The target is an antibiotic biosynthesis monooxygenase from an Anaerolineales bacterium: MKNKHGGNVSATTIKRIGTMTAQPDKGDELAAFAREIIMPALQMAEGCLSCELLRSQSDPNTIMIIEHWTSEAHHQASVKHIRPEDIQRVMGLLAGAPAGDYYHSLTLFQADHAE

The starting binder is a nanobody of 126 residues, numbered sequentially rather than by an antibody scheme: QVQLVESGGGLVQAGDSLRLSCAASGRTSGIWADGWFRQALGKEREFVAVILNVFDYTYYTDSVKGRFTISRDNAKNTVYLQMNSLKPEDTAVYYCARLVPIKDPYVYDPSDYDYWGQGTQVTVSS

Predicted complex (target, then binder):
């Protein structure tokens, strides 16, 4: 299998989906942290293809980040763009350990444009 | 209830490598961090390395940076410490530890960790 000049491996990208839940009454602060610290860090990270920050409708203390990366290694390296003091701050907002996993895309459907 | 069991210690020569393992059993949710600490004879227990459950962020004490690597296998509930280019000053009992509580943790401080293994001896001779 070739992974240069249009090889199949270069088309294999990865999704990362992570979830964080804030302590009671800290949901707005967690959402702000994600918007102001996490998203810019991901945006400047090598290999970040797209990223979406979501807030749960049924539990406003929970956020989800859907990320699309060139590789697993690029996602893992992206943490260098978050300062240690910011890591420590978010740990003080969370109700529990974050959850996350990597996903290989099986199918993607996009509807025709709406106008 | 969490139980931590270290393995992989031993007697080696300076420049050698060792890989320590920390097998965890019991609670698998709410874990904030897994760390390695060490205690040399006559000294206080000191921070070596930690991996956070927040972005898998890792920290190392300066004396091991570039030589030691902490990693985690969540499927096996196991944390590793790969120790390369070992020096006599790395001789110590190595402990794994797990941080679980919901609080403002200071991940370098042994007093913040909730669970500890019984330790594995690493001896590096010149």
């Amino acid at each position: 299998m070739k992974n240069k000049h249009g090889g199949n491996v270069s088309a294999t990208t990865i999704k990362r989906i992570g979830t964080m839940t804030a302590q009671p009454d800290k949901g707005d602060e967690l959402a702000a942290f994600a918007r102001e610290i996490i998203m810019p860090a991901l945006q400047m990270a090598e290999g970040c293809l797209s990223c979406e920050l979501l807030r749960s409708q049924s539990d406003p203390n929970t956020i989800m980040i859907i990320e699309h990366w060139t590789s697993e290694a690029h996602h893992q390296a992206s943490v260098k763009h978050i300062r240690p003091e910011d890591i420590q701050r978010v740990m003080g907002l969370l109700a529990g350990a974050p959850a996350g996993d990597y996903y290989h895309s099986l199918t993607l459907f996009q509807a025709d444009h709406a106008e | 209830q969490v139980q931590l069991v270290e393995s992989g210690g031993g007697l080696v020569q300076a420049g050698d490598s060792l890989r320590l393992s920390c097998a965890a059993s019991g609670r698998t949710s709410g874990i904030w961090a897994d760390g390695w600490f060490r205690q040399a004879l006559g000294k206080e227990r000191e921070f070596v390395a930690v991996i956070l459950n927040v972005f898998d962020y890792t920290y190392y004490t300066d004396s091991v940076k570039g030589r030691f690597t902490i990693s985690r296998d969540n499927a096996k509930n196991t944390v590793y410490l790969q120790m390369n280019s070992l020096k006599p000053e790395d001789t110590a009992v190595y402990y794994c530890a797990r941080l679980v509580p919901i609080k403002d943790p200071y991940v370098y401080d042994p007093s913040d960790y909730d669970y500890w293994g019984q330790g594995t001896q690493v001896t590096v001779s010149s």

The site is largely hydrophobic. In the starting complex, the binder's CDR2 lays Phe55, Tyr57 and Tyr59 against a mostly helical stretch of the target that includes Val79, Pro84 and Ile87. Its Asn53 and Val54 meet target Pro98, while Trp32 of CDR1 covers target Met91, Leu94 and Gly96. Nothing here has been assayed: the structures and all effects on binding are computed. Each mutant is built from the incumbent, the best design so far, and compared with it.

The first mutation is L52W, at a CDR2 leucine that only grazes target Ile87 and Met91. For binding to the target, L52W is predicted to be highly detrimental. The mutant cannot be placed with confidence; perhaps an indole is too large for the space beside this helix.

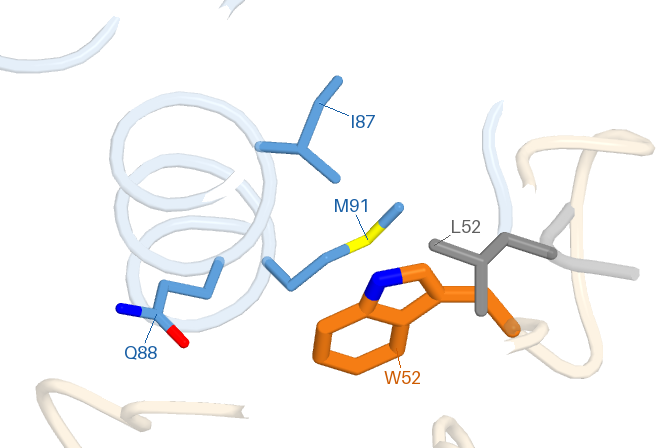
L52W near target Ile87, Gln88 and Met91, with the old side chain gray, the new one orange and target residues blue. Only one of the repeated predictions is pictured each time, with dashes for its possible hydrogen bonds; a bond that most other predictions lack is treated as absent in the text.

V54P, Y57R and Y59F are made together in CDR2. Val54 rests on target Pro98, Tyr57 on Val79, Pro84 and Ile87, and Tyr59 on Pro84. This variant probably binds far less strongly. It has no reliable pose, and although proline may strain the loop and arginine brings charge to a nonpolar patch, no single mutation can be blamed.

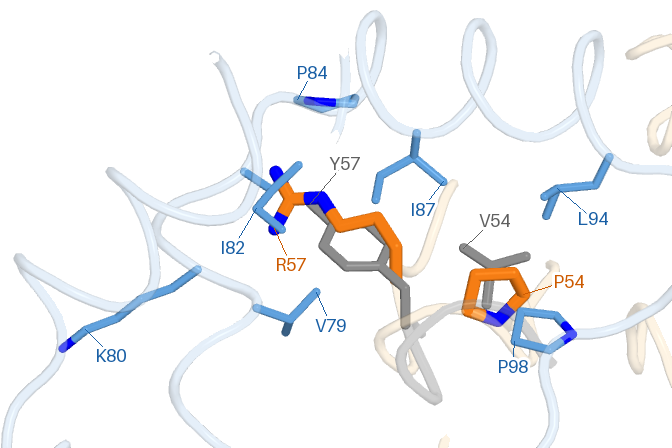
Y57R and V54P, with target Val79, Pro84, Ile87 and Pro98.

The next mutant pairs V54F with D56Y. Val54 touches only target Pro98, and Asp56 has no steady partner. Predicted binding improves greatly, and this design becomes the incumbent. Phe54 spreads over target Gly18, Met20, Pro98, Ala99 and Gly100 and makes a backbone hydrogen bond with Arg16, while Tyr56 lies on target His75 and Gln76. The binder's Phe55 trades target Ile38, Val79 and Ile82 for Val90. Glycine and alanine leave a strand's surface open to a flat ring, which plausibly explains Phe54's fit, but the gain belongs to the pair.

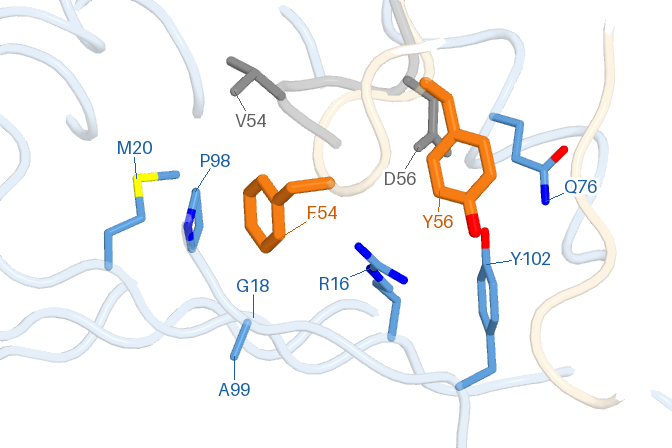
V54F and D56Y, the old binder laid onto the new pose, with target Arg16, Gly18, Met20, Gln76 and Pro98.

G30N adds a side chain in CDR1, where the glycine just brushes target Ala97. It renders the binder neither more nor less potent in predicted binding, and is not retained. Asn30 hydrogen-bonds to the backbone of Ala97, but the binder's Tyr56 loses target His75. An exposed hydrogen bond may do little more than replace one with water.

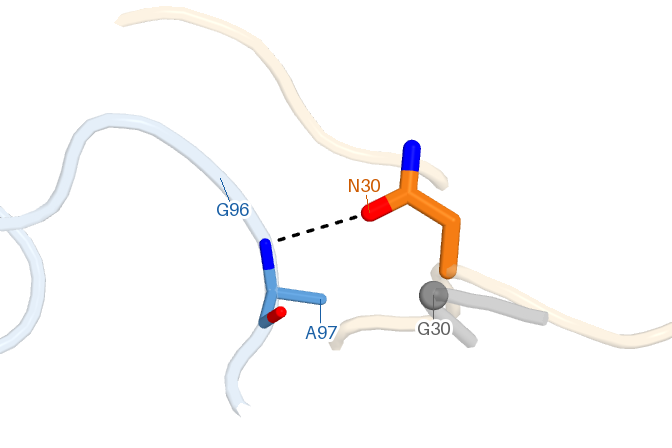
G30N beside target Gly96 and Ala97.

G30I, F55V and Y106M span all three CDRs. Gly30 and Tyr106 only skim target Ala97 and Gln88, respectively, whereas Phe55 sits against Met20, Ile87 and Val90. Carrying these mutations, the binder is expected to bind far worse than the incumbent. No trustworthy pose emerges. Shrinking the well-packed ring is a natural suspect, though it is not isolated here.

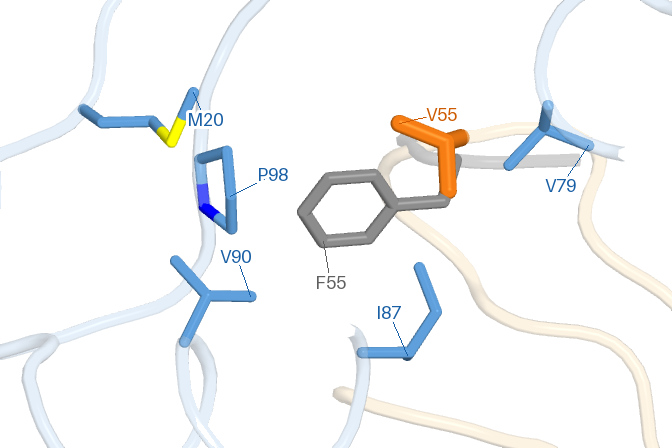
F55V among target Met20, Val79, Ile87 and Val90.

N53A trims a CDR2 asparagine that originally hydrogen-bonded to the backbone of target Pro98 but now has no lasting contact. The mutation leaves the nanobody a stronger binder in the model, and is carried forward. Ala53 has no steady contact either, but the binder's framework Asn74 gains a hydrogen bond to target Asp101. The benefit seems indirect, perhaps through how the loop settles.

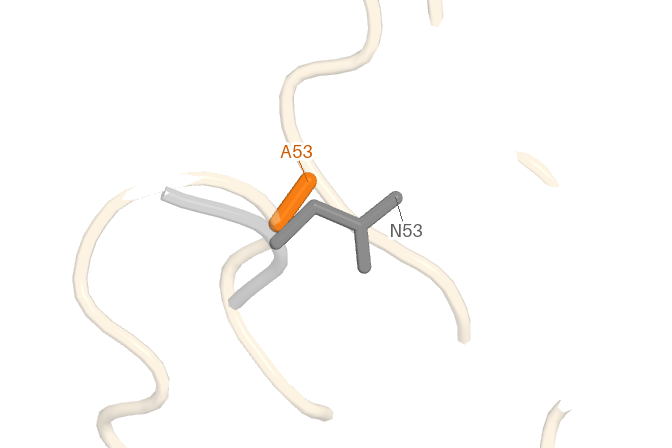
N53A, with no target residue close enough to draw.

Y57N replaces the ring that lies across target Val79, Pro84 and Ile87. For binding, it is predicted to be detrimental, and the incumbent stands. Asn57 keeps Val79 and Ile87 but loses Pro84; the binder also gives up Asn74's hydrogen bond and Pro105's contact with target Gln88. Aromatic rings stack well on proline, and a short amide probably cannot cover the same surface.

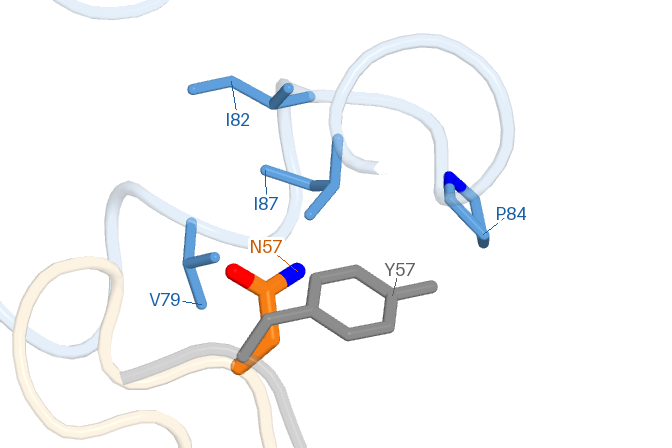
Y57N facing target Val79, Ile82, Pro84 and Ile87.

Y56F is combined with V107W in CDR3. Tyr56 leans on target His75 and Gln76, and Val107 has no steady contact. The variant probably binds far less strongly. Phe56 keeps both partners and adds target Tyr102, and Trp107 reaches Ile87, Gln88 and Met91, but the pose shifts. The binder's Phe54 loses target Arg16 and Gly18 and moves toward Ile38, Ile87 and Val90. The bulky tryptophan may lever the binder out of position, although the missing hydroxyl could also matter.

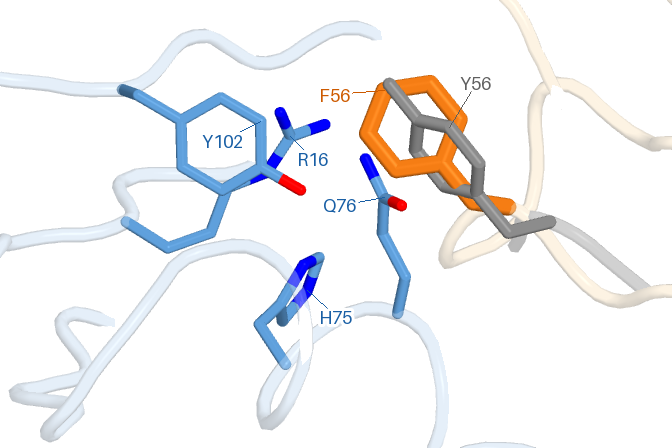
Y56F with target Arg16, His75, Gln76 and Tyr102.

G30N and Y57N return, now with Y106R. Gly30 is at the fringe of target Ala97, Tyr57 covers Val79, Pro84 and Ile87, and Tyr106 has no regular partner. Computed binding suffers. Asn30 touches target Ala99, Arg106 finds nothing steady, and Asn57 again misses Pro84. The result resembles Y57N alone, suggesting that the other two mutations do not make up for the ring.

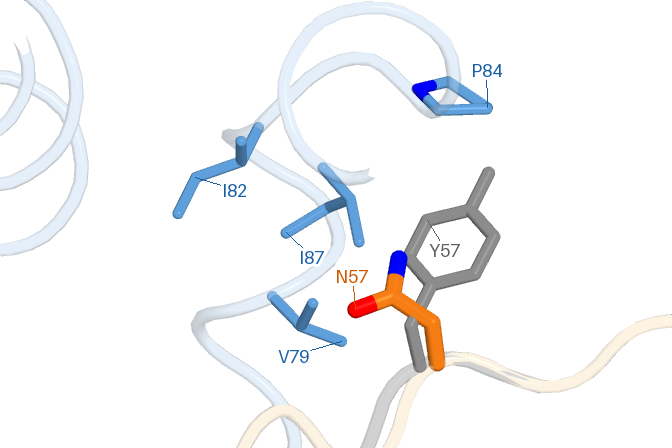
Y57N against target Val79, Pro84 and Ile87.

P101S alters a proline in the binder's CDR3 that makes no steady target contact. It renders the binder more potent in predicted binding, and joins the incumbent. The serine makes no such contact either, so the interface does not explain the gain; a less constrained loop is one possibility.

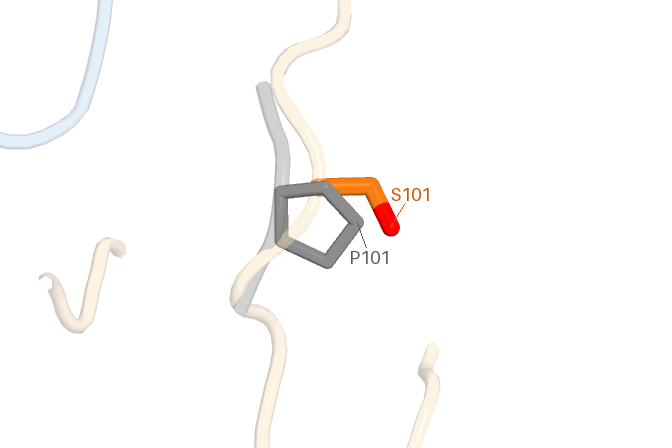
P101S, with no target residue within drawing range.

Y56G, I102L and Y106N come next. Tyr56 rests on target His75 and Gln76, the binder's Ile102 skirts target Leu94, Ala95 and Gly96, and Tyr106 is unengaged. Carrying all three, the binder is expected to bind worse than the incumbent. Gly56 merely grazes target Val79, the other new residues find no partner, and the binder's Asn74 loses its hydrogen bond. Removing the ring at 56 is the likeliest cost, since it provided the only substantial packing of the three.

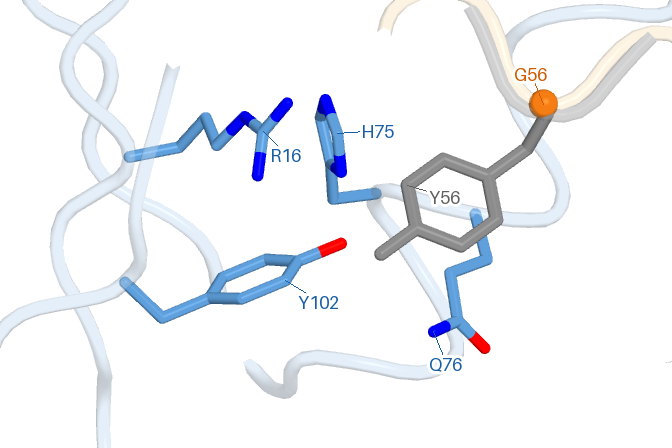
Y56G near target Arg16, His75, Gln76 and Tyr102.

G30N and Y106R are now joined by K103R. Gly30 lightly touches target Ala97, while Lys103 and Tyr106 have no steady contacts. The trio leaves the nanobody a stronger predicted binder, and all three are kept. Asn30 packs against Ala97 and hydrogen-bonds to its backbone, Arg103 reaches target Gln23 and Ala95, and the binder's Asn74 adds target Tyr102. Arg106 remains unengaged. Since G30N alone was neutral on an earlier background, the longer reach of Arg103 is an attractive but unproven explanation.

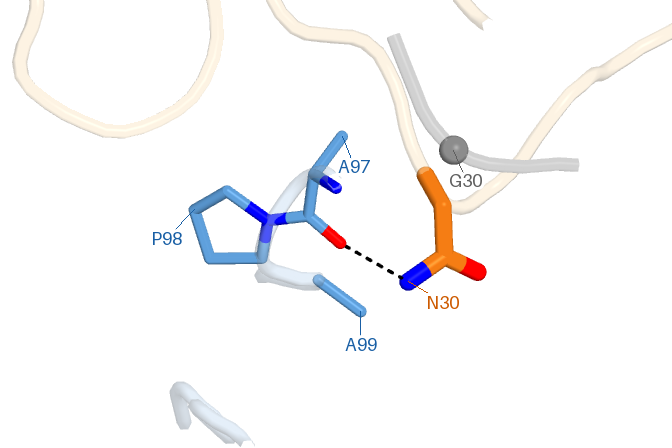
G30N alongside target Ala97, Pro98 and Ala99.

L52T and Y59E make CDR2 more polar. Leu52 now lies against target Met91, and Tyr59 has only marginal contact with Ile87. For binding, the pair is predicted to be strongly detrimental. Thr52 loses Met91, Glu59 scarcely reaches target Pro84, and the pose moves, breaking the binder's hydrogen bonds from Asn30 and Phe54. Taken with L52W, this suggests that position 52 needs a medium-sized hydrophobe, though a carboxylate near the nonpolar helix may share the blame.

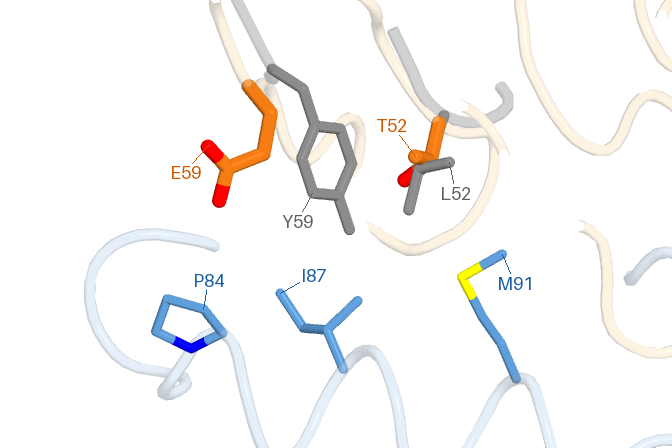
L52T and Y59E opposite target Pro84, Ile87 and Met91.

W32Y exchanges one aromatic for another in CDR1, where the indole spans target Met91, Leu94, Gly96, Ala97 and Pro98. The W32Y variant probably binds far less strongly. No dependable pose is found. A single ring is presumably too small to bridge the helix and the loop that follows it.

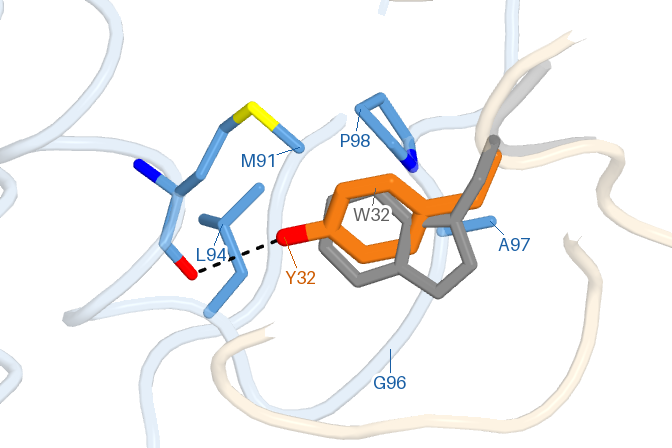
W32Y over target Met91, Leu94, Gly96, Ala97 and Pro98.

F55D puts a carboxylate in place of the ring that contacts target Ile87 and Val90. On the matter of F55D, modelled binding suffers severely. Asp55 touches only target Val79, and the binder's Tyr56 and Asn74 also lose contacts. These aliphatic neighbours offer a charge no compensation for shedding water, which probably compounds the lost packing.

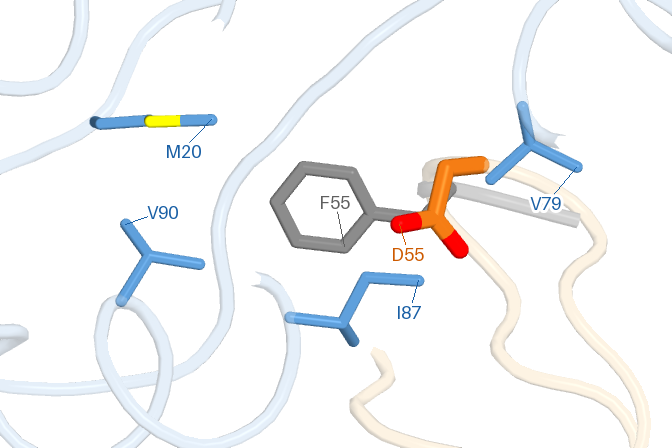
F55D amid target Met20, Val79, Ile87 and Val90.

W32F accompanies two reversions, F54V and R103K. Trp32 reaches from target Met91 to Pro98, Phe54 lies on the strands, and Arg103 meets Gln23 and Ala95. Together they render the binder much less potent in predicted binding. The pose shifts: Phe32 loses target Met91 and Leu94, Val54 keeps only Pro98, and Lys103 has no steady partner. The binder's Phe55 slides back to target Ile38, Val79 and Ile82, as at the start, hinting that Phe54 sets the register of CDR2. Any of the three losses may contribute.

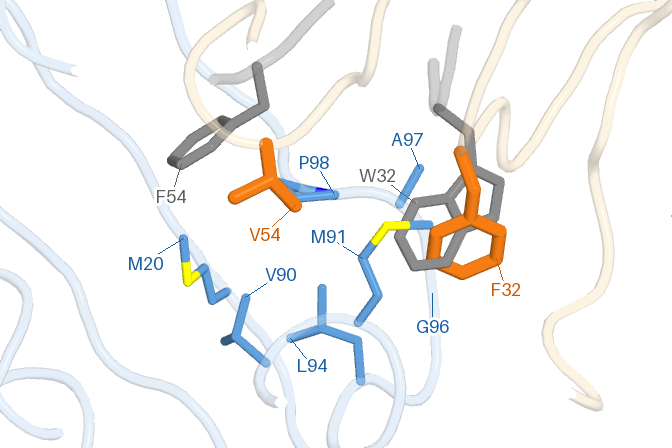
F54V and W32F, with target Met20, Met91, Leu94 and Pro98.

F54H and Y57R bring polar groups to two aromatic positions. Phe54 covers target Gly18, Met20 and Pro98 to Gly100, and Tyr57 covers Val79, Pro84 and Ile87. Carrying both, the binder is expected to bind worse than the incumbent. His54 keeps the backbone hydrogen bond with target Arg16 and adds another to it, but packs only against Pro98. Arg57 hydrogen-bonds to the backbone of target Val79 and Ile82 while losing Ile87. The added polar bonds apparently do not repay the lost nonpolar burial.

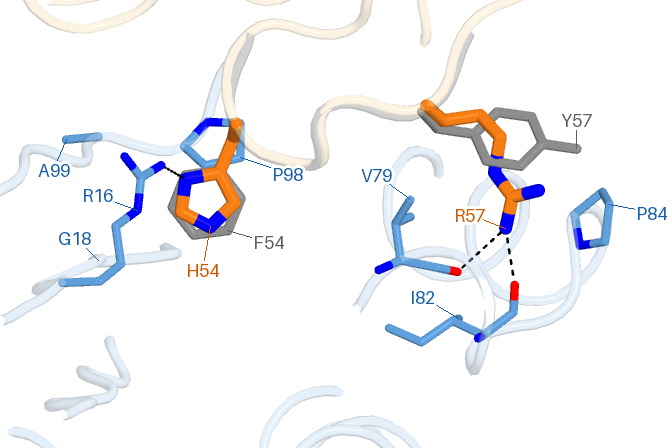
F54H and Y57R, with target Arg16, Val79, Ile82, Pro84 and Pro98.

F55I substitutes a branched hydrophobe for the ring on target Ile87 and Val90. It leaves the nanobody a weaker predicted binder, though less drastically than aspartate does. Ile55 reaches only target Val79, and the neighbouring Phe54 comes away from target Gly18, Met20 and Ala99 while gaining Met91. Hydrophobicity alone seems insufficient; the ring's length and shape probably help seat its neighbour too.

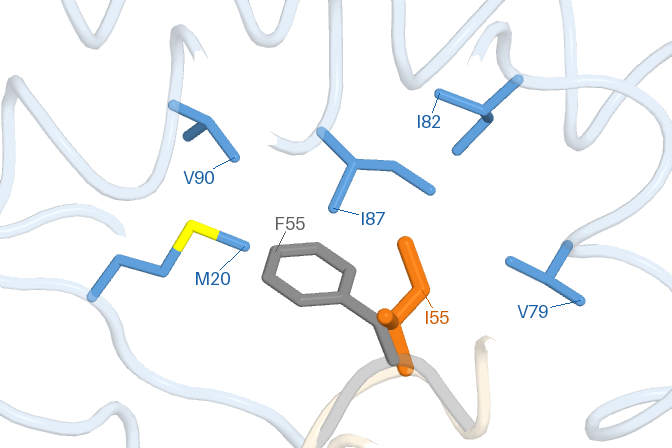
F55I with target Met20, Val79, Ile87 and Val90.

The best design overall carries G30N, N53A, V54F, D56Y, P101S, K103R and Y106R. Its modelled interface is confident, and it is predicted to bind far better than the starting nanobody: QVQLVESGGGLVQAGDSLRLSCAASGRTSNIWADGWFRQALGKEREFVAVILAFFYYTYYTDSVKGRFTISRDNAKNTVYLQMNSLKPEDTAVYYCARLVSIRDPRVYDPSDYDYWGQGTQVTVSS

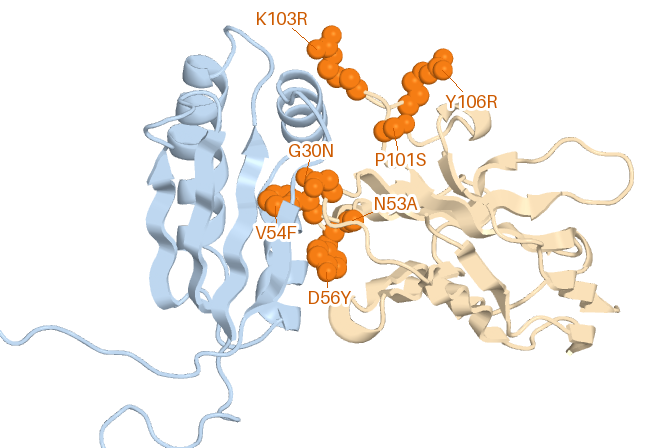
The final complex, target pale blue and binder pale orange, with side chains that differ from the start as orange spheres.

Against this target, the predictions favor a broad aromatic surface. The binder's position 32 wants tryptophan, to span target Met91 through Pro98. Position 54 favors phenylalanine on the open strand surface, 55 phenylalanine against Ile87 and Val90, 56 tyrosine on His75 and Gln76, and 57 tyrosine across Val79, Pro84 and Ile87, with leucine at 52 beside Met91. The evidence is cleanest at 32, 52, 55 and 57, where mutations were tested singly. Around this core, the predictions favor alanine at binder position 53 and serine at 101, neither in steady contact, and accommodate polar residues at the rim, such as Asn30 and Arg103. They disfavor smaller or charged replacements for the core rings, hydrogen bonds bought at the expense of packing, and added bulk at 52 or, less certainly, at 107.